# Fitting a nanobody to a Rieske domain-containing protein

The surface this nanobody covers consists of a short helix, an exposed strand edge beside it, and the neighbouring loops. It belongs to the target, a Rieske domain-containing protein from Cytophagales, and the sequence shown may be just one domain of that protein.

Target sequence: MKTFTLGQSREQVMALIPDRGIKLVQLGTVKICVSRLGNEFFAFETLCPHQKTPLHQGQVTGLAEVICPLHHFRFDLHTGQVRSGNCAELKVYKNLLCEEGLQIFI

Starting nanobody: QVQLQESGGGLVQPGGSLRLSCAASGFTFSNENMYWVRQAPEKGLEWVSTIRYDGSITYYKDSVKGRFTVSRDNAKNTLYLQMNSLKPEDAAQYYCAKLLGNYINPDNPYGSRGQGTQVTVSS

Computed backbone of the complex, before any changes:
């Protein structure tokens, strides 16, 4: 398990990841998606399990879901469970918001 | 195509004030969150402030909160930073920036920025 820190402070990472935004973040040699809903952050794999569509092109809902832009499959951002669609679950990563920034565990 | 040009830097005494400006062109300014970042000699790039595309939300590094005010004029495609009560630790090259789409490299998250304007605070 590898740990990465995004940003320099709590407020800076909130400014870097807009509310309901999805950013593609480079962590060492790996890329992930990072999104936010209010004060809560989500880290997940970059490609939709269905047909490998880039999820940073999708949308985050107020119900903590990401919507794949291709077939509008919906995935729970806490668990990766499919809420709408027929495919494998989304890989999600643990994270912790600290005073030093957002820690992401891969 | 994206062009950002900072101005308004200079030499001030501790406790003084400066107002930085950033002229933007080559993109739809009113669609972009804008960032002020700074870099002192032999130090990494340091985030200072962010303002939402519509001006409705502002964020500040803790050490500048209450002293600095970020603002924007979307009709003039201009970003501002009012810096009051300047301290020696505020001395740096100041840049305005925007993100490069939805991609973030943690080592250089502010992919589009200008040439900067120097702020020097003499003690």
């Amino acid at each position: 398990m590898k740990t990465f820190t995004l940003g320099q402070s709590r407020e800076q990472v909130m400014a870097l990841i807009p509310d309901r935004g999805i950013k593609l973040v480079q962590l060492g040699t790996v890329k992930i998606c990072v999104s936010r809903l209010g004060n809560e952050f989500f880290a997940f794999e970059t490609l939709c399990p269905h047909q490998k569509t880039p999820l940073h092109q999708g949308q985050v809902t107020g119900l903590a879901e990401v919507i794949c832009p291709l077939h509008h499959f919906r995935f729970d951002l806490h668990t990766g469970q499919v809420r709408s669609g027929n495919c494998a679950e989304l890989k999600v990563y643990k994270n912790l918001l600290c005073e030093e920034g957002l820690q992401i565990f891969i | 195509q994206v062009q950002l040009q900072e101005s308004g830097g200079g030499l001030v005494q501790p406790g003084g004030s400066l107002r930085l400006s950033c002229a933007a062109s080559g993109f739809t300014f009113s669609n972009e969150n804008m960032y002020w970042v700074r870099q002192a000699p032999e130090k990494g790039l340091e985030w200072v402030s962010t303002i939402r595309y519509d001006g409705s939300i502002t964020y500040y590094k803790d050490s500048v909160k209450g002293r600095f005010t970020v603002s924007r004029d979307n009709a003039k495609n201009t970003l501002y930073l009012q810096m009051n009560s300047l301290k020696p630790e505020d001395a740096a090259q100041y840049y305005c920036a925007k993100l490069l789409g939805n991609y973030i490299n943690p080592d250089n998250p502010y992919g589009s920025r200008g040439q900067g304007t120097q702020v020097t605070v003499s003690s």

Numbering runs sequentially along each chain, not by an antibody scheme. All structures and binding effects here are inferred by computation, not observed in experiments.

At the start, the binder's framework and its first two binding loops, CDR1 and CDR2, meet the target helix around Glu11 and Ala15. The third loop, CDR3, covers target Leu16 and forms backbone hydrogen bonds with the target strand at Leu24 and Gln26. Each candidate is built from, and compared with, the baseline: the best design so far.

## 1. Asn102→Asp/Pro109→Ile

In CDR3, Asn102 hydrogen-bonds to target Lys23 and pairs its backbone with Leu24, while Pro109 grazes target Leu16. What do an acid and a larger hydrophobic side chain do here?

Result: The candidate ranks far better and becomes the baseline. Asp102 keeps the backbone bond, forms a salt bridge with target Lys23 and touches His56. Ile109 rests against target Leu16. Charge pairing and hydrophobic burial may both contribute, but their shares cannot be separated.

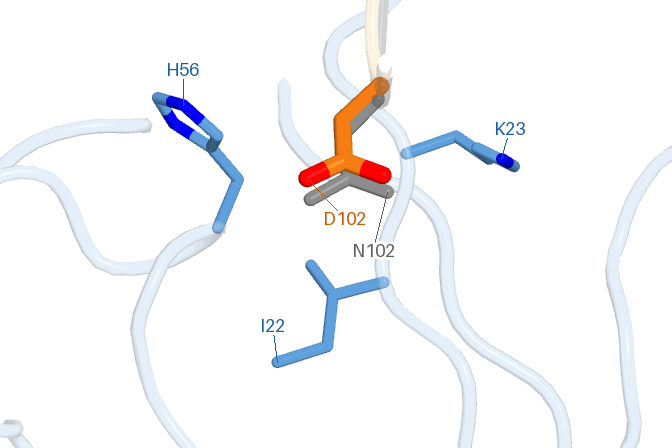
Asn102→Asp, with the old side chain gray, the new one orange, and target Ile22, Lys23 and His56 blue. Throughout, dashed lines are the polar contacts of just the one model drawn; the text counts only contacts that most of the models share.

## 2. Tyr59→His/Ile104→Glu

Tyr59 in CDR2 lies against target Glu11, Met14 and Ala15. Ile104 in CDR3 contacts target Leu16, Lys23 and Val25, its backbone bonded to Leu24 and Gln26. How do more polar replacements fare?

Result: The modelled interaction gets much weaker, with no reliable placement of the binder. Burying a charge among hydrophobic residues is a plausible cost, though either mutation could be responsible. Neither is kept.

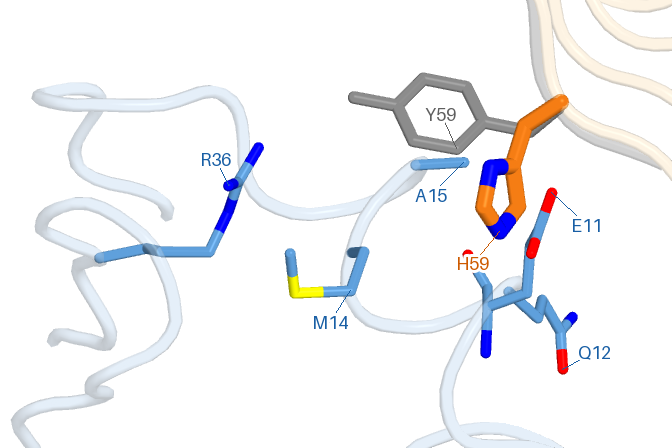
Tyr59→His, laid onto the earlier design's pose, with target Glu11, Gln12, Met14, Ala15 and Arg36.

## 3. Tyr59→Val

Binder Tyr59 spans Glu11, Met14 and Ala15 on the target helix. What happens with a small, branched side chain instead?

Result: This candidate ranks far worse and is dropped. Its binding geometry is uncertain, but valine is probably too short to cover the helix as tyrosine does.

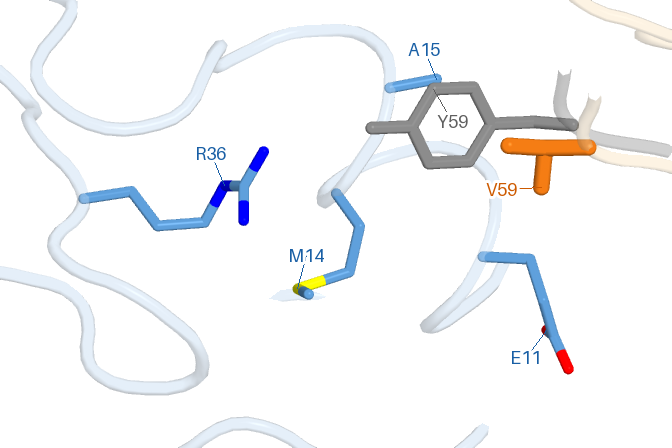
Tyr59→Val with target Glu11, Met14, Ala15 and Arg36.

## 4. Glu32→Asp/Pro106→Glu

Glu32 in CDR1 has no consistent target contact, and Pro106 in CDR3 sits on target Val25 and Gln26. What follows from shortening one and making the other a flexible acid?

Result: The ranking is about level, so the baseline stays. Glu106 contacts target Leu6 and Leu27 and bonds to the Gln26 backbone, presumably through the amide hydrogen that proline lacks. Binder Tyr35 and Asn105 gain contact with target Leu16 and Gln26, respectively. Binder Tyr103, however, loses its hydrogen bond to target Gln26 and its contact with Lys31, so gains and losses may cancel.

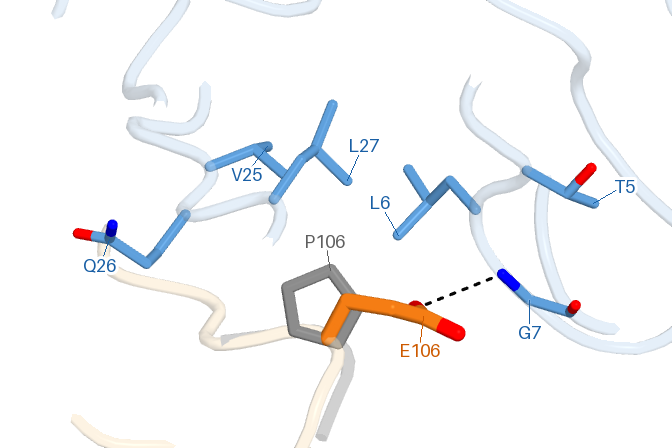
Pro106→Glu with target Thr5, Leu6, Gly7, Val25, Gln26 and Leu27.

## 5. Leu99→Asp/Gly101→Gln

Within CDR3, Leu99 leans on target Leu16 and Gly101 brushes target Lys23. How does the loop respond to added charge and bulk?

Result: The pair is expected to hurt greatly and is discarded. No dependable complex emerges. Aspartate may suit a leucine neighbour poorly, and glutamine may crowd a place where glycine needs little room.

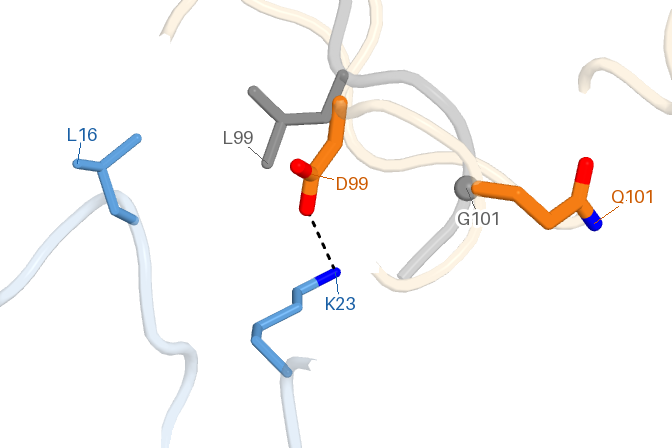
Leu99→Asp/Gly101→Gln with target Leu16 and Lys23.

## 6. Asn31→Ser/Glu32→Asp/Pro106→Glu

Asn31 and Glu32 in CDR1 make no lasting target contact, while Pro106 touches target Val25 and Gln26. What if a serine joins the mutations of candidate 4?

Result: The design ranks better, and all three mutations carry forward. Glu106 again meets target Leu6, Leu27 and the Gln26 backbone, with the same gain at binder Asn105 and losses at Tyr103. Comparison with candidate 4 points to Ser31 as the difference in this combination, although it has no steady contact to explain why.

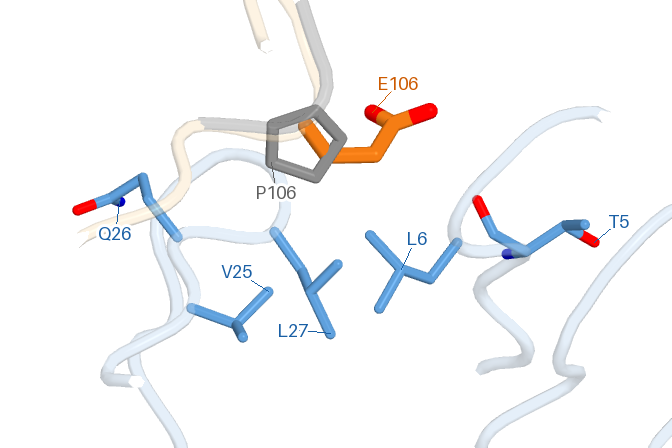
Pro106→Glu with target Thr5, Leu6, Val25, Gln26 and Leu27.

## 7. Tyr103→Ile

Tyr103 in CDR3 lies across target Leu24 and Gln26. How does an aliphatic side chain compare with the ring?

Result: Isoleucine ranks far worse, so tyrosine stays. Ile103 reaches only target Leu24. Binder Tyr35 also loses its bond to the target Ala15 backbone, and Glu106 leaves target Leu6, suggesting that the ring helps seat the wider interface.

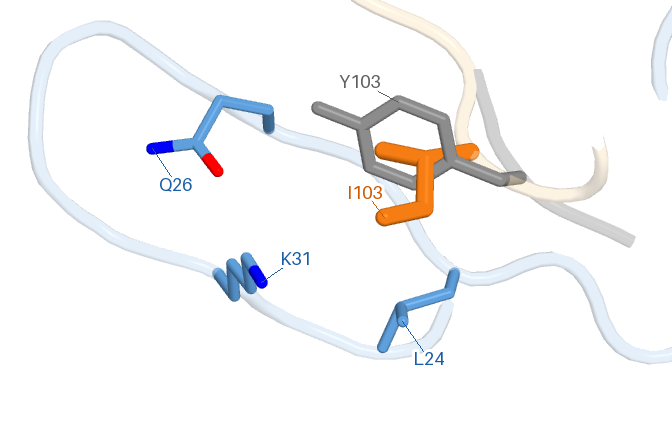
Tyr103→Ile with target Leu24, Gln26 and Lys31.

## 8. Asp107→Gly

Asp107 in CDR3 has no regular partner on the target. Does removing its side chain matter?

Result: The modelled interaction gets weaker, and aspartate is retained. Gly107 has no regular partner either, so contacts offer no explanation. Glycine may make the loop too flexible.

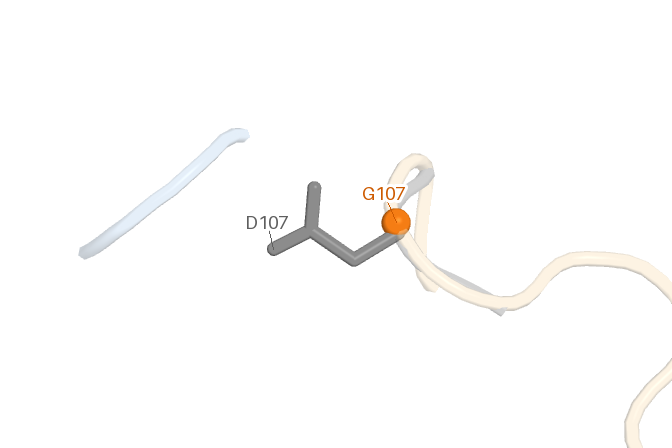
Asp107→Gly, with no target residue near enough to draw.

## 9. Asp102→Tyr

Binder Asp102 pairs its charge with target Lys23 and its backbone with Leu24. What does a large aromatic residue do in its place?

Result: It ranks far worse, leaves the binding arrangement unresolved and is not adopted. Tyrosine cannot form the salt bridge, which is a likely cost.

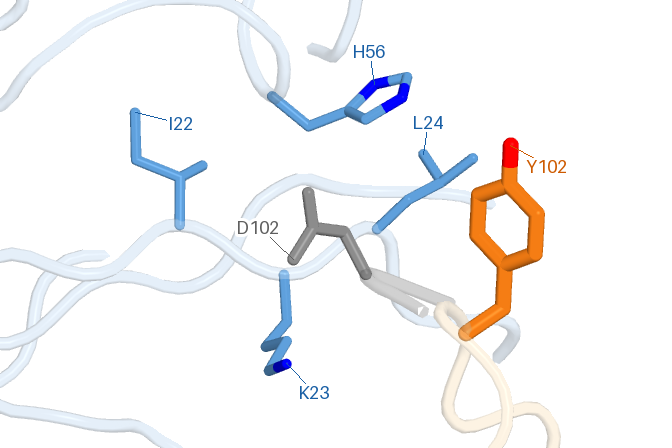
Asp102→Tyr, laid onto the earlier design's pose, with target Ile22, Lys23, Leu24 and His56.

## 10. Asp102→Leu/Ile109→Met

Asp102 bonds with target Lys23 and Leu24, and Ile109 covers target Leu16. What if the first turns nonpolar and the second becomes longer and more flexible?

Result: These mutations are expected to hurt badly, and both are dropped. The binder has no trustworthy placement. Lost charge pairing is a reasonable suspect, but methionine could also contribute.

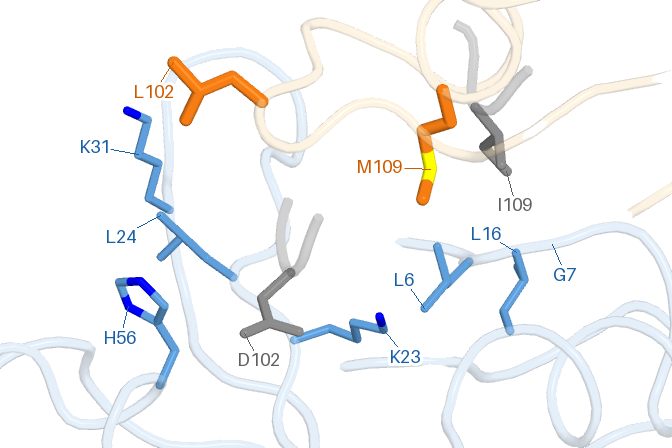
Asp102→Leu/Ile109→Met, laid onto the earlier design's pose, with target residues including Leu16, Lys23, Leu24 and His56.

## 11. Leu99→Ile/Gly101→Arg/Tyr110→Phe

In CDR3, Leu99 touches target Leu16, the Gly101 backbone bonds to target Lys23, and Tyr110 hydrogen-bonds to target Gln12. What comes of moving a branch, adding a positive charge and removing a hydroxyl?

Result: The candidate ranks far worse, without a settled complex, and the baseline holds. Arginine might repel target Lys23, and phenylalanine cannot hydrogen-bond through its side chain, but no single cause is isolated.

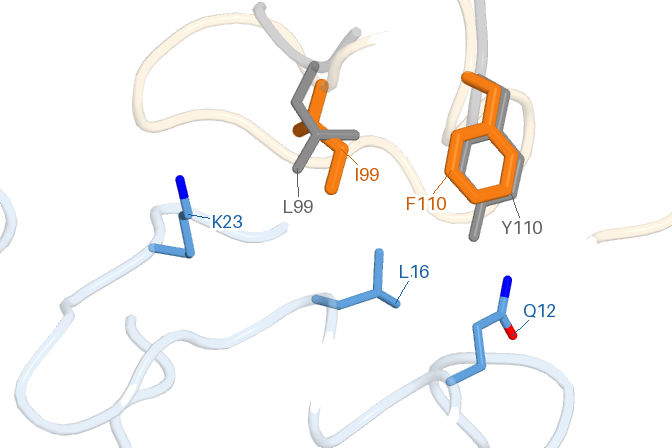
Leu99→Ile/Tyr110→Phe with target Gln12, Leu16 and Lys23.

## 12. Asp102→Leu

Asp102 engages target Lys23 and the Leu24 backbone. How does leucine fare when binder Ile109 is left alone?

Result: The modelled interaction again gets much weaker and its geometry is unclear, so aspartate remains. Leucine alone is therefore enough for a large setback. Its shape resembles aspartate's, which suggests that polarity and charge matter here.

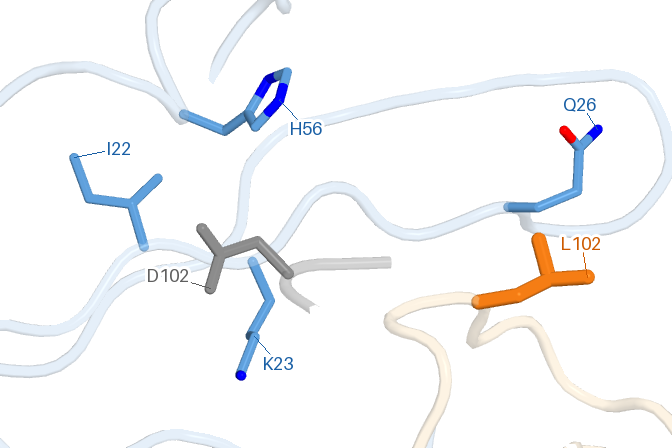
Asp102→Leu, laid onto the earlier design's pose, with target Ile22, Lys23, Gln26 and His56.

## 13. Asp32→Glu/Ile57→Ser

Neither Asp32 in CDR1 nor Ile57 in CDR2 consistently touches the target. What happens when the first reverts and the second becomes small and polar?

Result: The pair ranks far worse and is set aside. Neither new residue gains a steady contact, while binder Tyr35 trades its bond to the target Ala15 backbone for contact with Leu16. That small shift does not readily explain so large a drop.

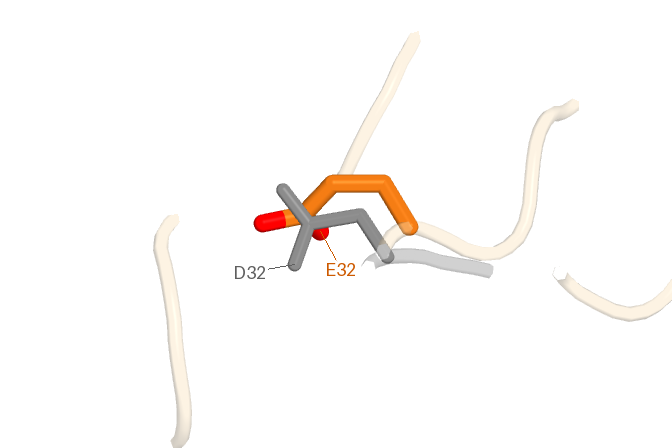
Asp32→Glu, with no target residue within drawing range.

## 14. Tyr35→Val/Gly101→Lys/Asp102→Thr

Tyr35 in CDR1 hydrogen-bonds to the target Ala15 backbone. Gly101 and Asp102 both engage target Lys23, and Asp102 also pairs with target Leu24. What is the effect of changing both regions together?

Result: The modelled interaction becomes far weaker, with no convincing pose, and nothing carries forward. Adding a positive charge and removing a negative one near target Lys23 is plausibly unfavorable, as is losing the tyrosine's bond.

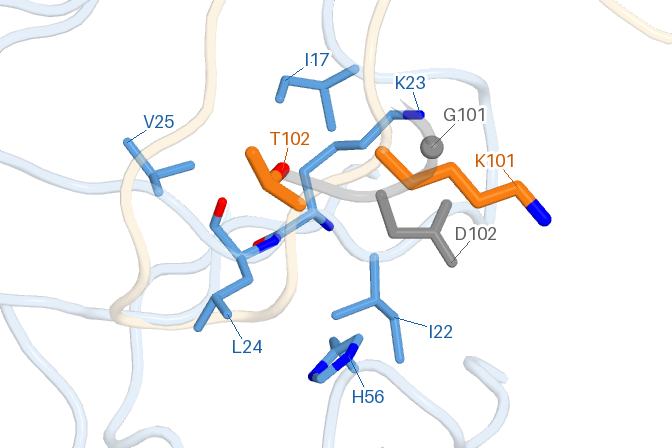
Asp102→Thr/Gly101→Lys, laid onto the earlier design's pose, with target residues including Lys23, Leu24 and His56.

## 15. Gly111→Ala

Gly111, near the end of CDR3, has no stable contact with the target. Does one added methyl group make a difference?

Result: The mutation is expected to help and joins the baseline. Ala111 has no stable contact either, so any explanation is indirect. Alanine may restrict the backbone to shapes suited to binding.

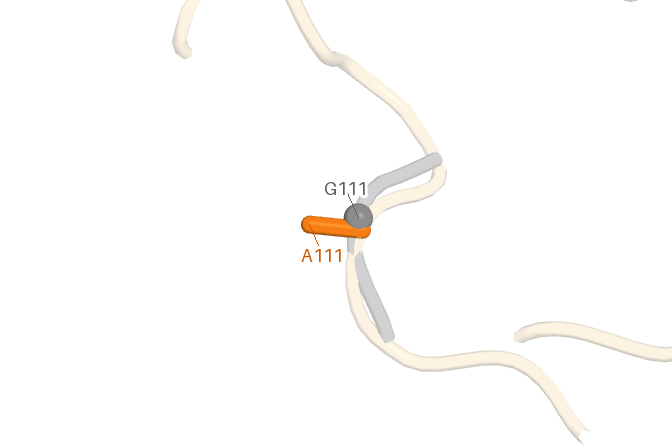
Gly111→Ala, with no target residue close enough to show.

## 16. Asn33→Asp

Asn33 in CDR1 only skims target Pro18. What changes when its amide becomes an acid?

Result: The candidate ranks better and takes over as the baseline. Asp33 still only skims target Pro18, but binder Arg52 gains hydrogen bonds to the target backbone at Met14 and Ala15. Binder Tyr35 gains contact with target Leu16, while Gly101 loses its bond to target Lys23. The acid may act by orienting Arg52 toward the helix.

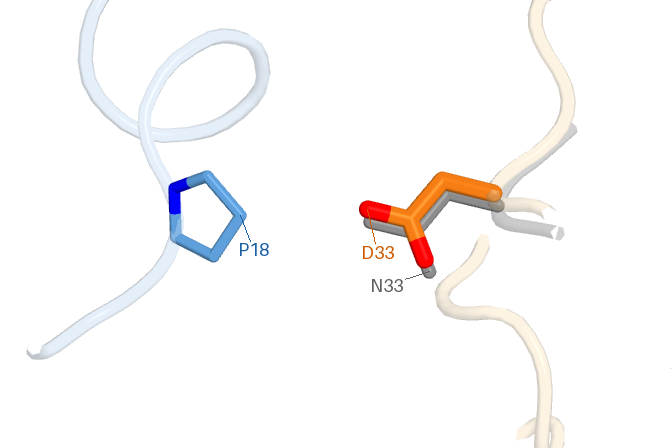
Asn33→Asp with target Pro18.

## 17. Tyr59→His/Tyr103→Trp

Tyr59 covers target Glu11, Met14 and Ala15, and Tyr103 covers target Leu24 and Gln26. How do different rings perform?

Result: They rank far worse, and both tyrosines stay. Trp103 keeps the same partners, but His59 only grazes target Met14, Pro18, Asp19 and Arg36. Binder Lys65 loses its salt bridge to target Glu11, Arg52 its bond to target Met14, and Asn105 its contact with target Gln26. Poorer helix coverage would fit the other changes at position 59, though tryptophan may share the blame.

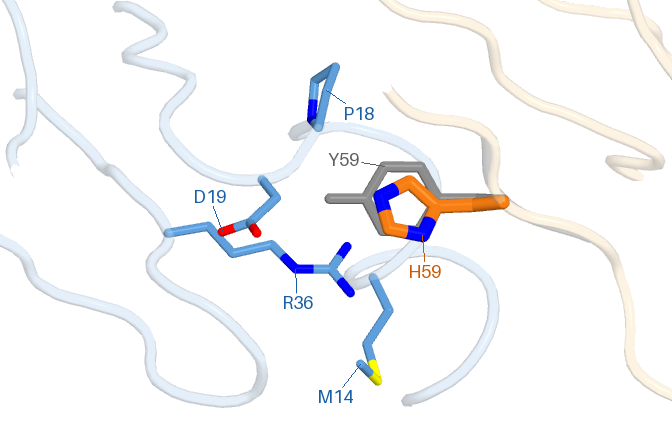
Tyr59→His, with the old binder laid onto the new pose, beside target Met14, Pro18, Asp19 and Arg36.

## 18. Tyr110→Gln

Tyr110 in CDR3 hydrogen-bonds to target Gln12. What happens with a polar side chain that has no ring?

Result: Glutamine is expected to hurt severely and is rejected. The complex cannot be placed with confidence. Tyrosine's reach and rigidity may matter as well as its ability to hydrogen-bond.

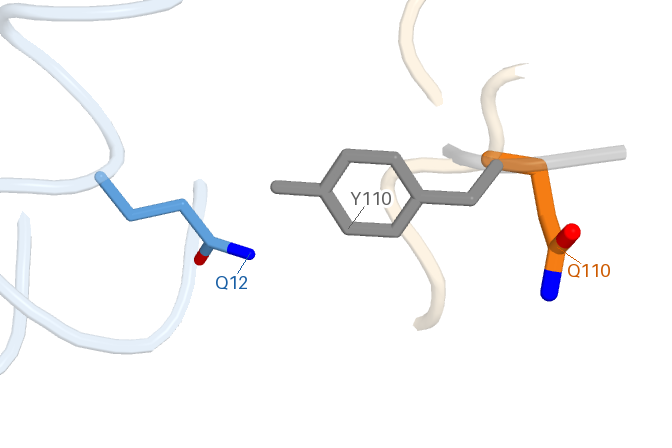
Tyr110→Gln with target Gln12.

## 19. Glu106→Met

Glu106 in CDR3 contacts target Leu6 and Leu27 and bonds to the Gln26 backbone. How does a nonpolar chain fare beside those leucines?

Result: It ranks worse, so glutamate stays. Met106 lies against target Leu6, Gly7 and Leu16, leaving Gln26 and Leu27. Binder Tyr35, Tyr60 and Tyr103 gain hydrogen bonds to target Ala15, Glu11 and Gln26, respectively, while binder Leu99 loses target Leu16. Leaving the strand edge, which both proline and glutamate touch, may outweigh the gains.

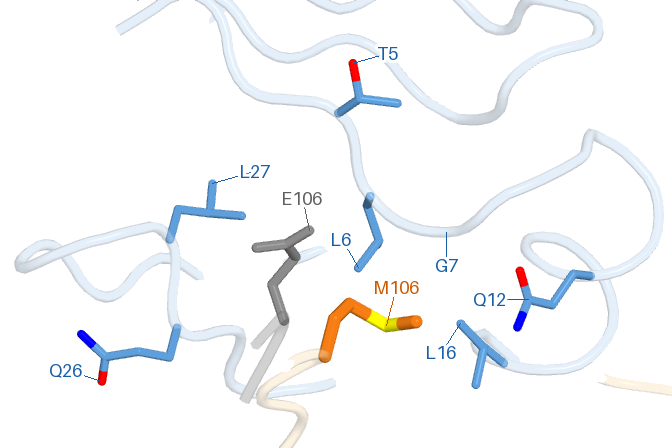
Glu106→Met with target residues including Leu6, Gly7, Leu16, Gln26 and Leu27.

## The final design and what the target wants

The best design overall is candidate 16, carrying Asn31→Ser/Glu32→Asp/Asn33→Asp/Asn102→Asp/Pro106→Glu/Pro109→Ile/Gly111→Ala. It ranks far better than the start, and its interface is predicted with confidence.

Final nanobody: QVQLQESGGGLVQPGGSLRLSCAASGFTFSSDDMYWVRQAPEKGLEWVSTIRYDGSITYYKDSVKGRFTVSRDNAKNTLYLQMNSLKPEDAAQYYCAKLLGDYINEDNIYASRGQGTQVTVSS

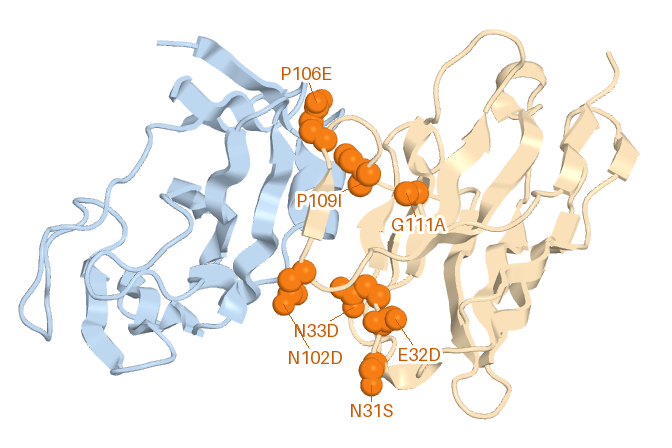
The final complex, with the target pale blue, the binder pale orange and side chains that differ from the start as orange spheres.

Along the target strand, the predictions favor backbone pairing through binder positions 102, 104 and 106. The preferred side chains are aspartate at 102 facing target Lys23, tyrosine at 103, and a residue at 106 that stays beside target Gln26. Hydrophobic binder residues at 99, 104 and 109 surround target Leu16, although none is tested alone.

On the helix, they favor tyrosines at binder positions 59 and 110, alongside Trp47 packing, Arg52 bonding to the target backbone and Lys65 pairing with target Glu11. Binder Ser31, Asp33 and Ala111 are expected to help indirectly.

The predictions argue against nonpolar or aromatic residues at 102, smaller replacements for the tyrosines at 59, 103 and 110, methionine at 106 and glycine at 107. More tentatively, since the evidence comes from combined mutations, they favor keeping binder position 101 small and keeping acids out of positions 99 and 104, next to target Leu16.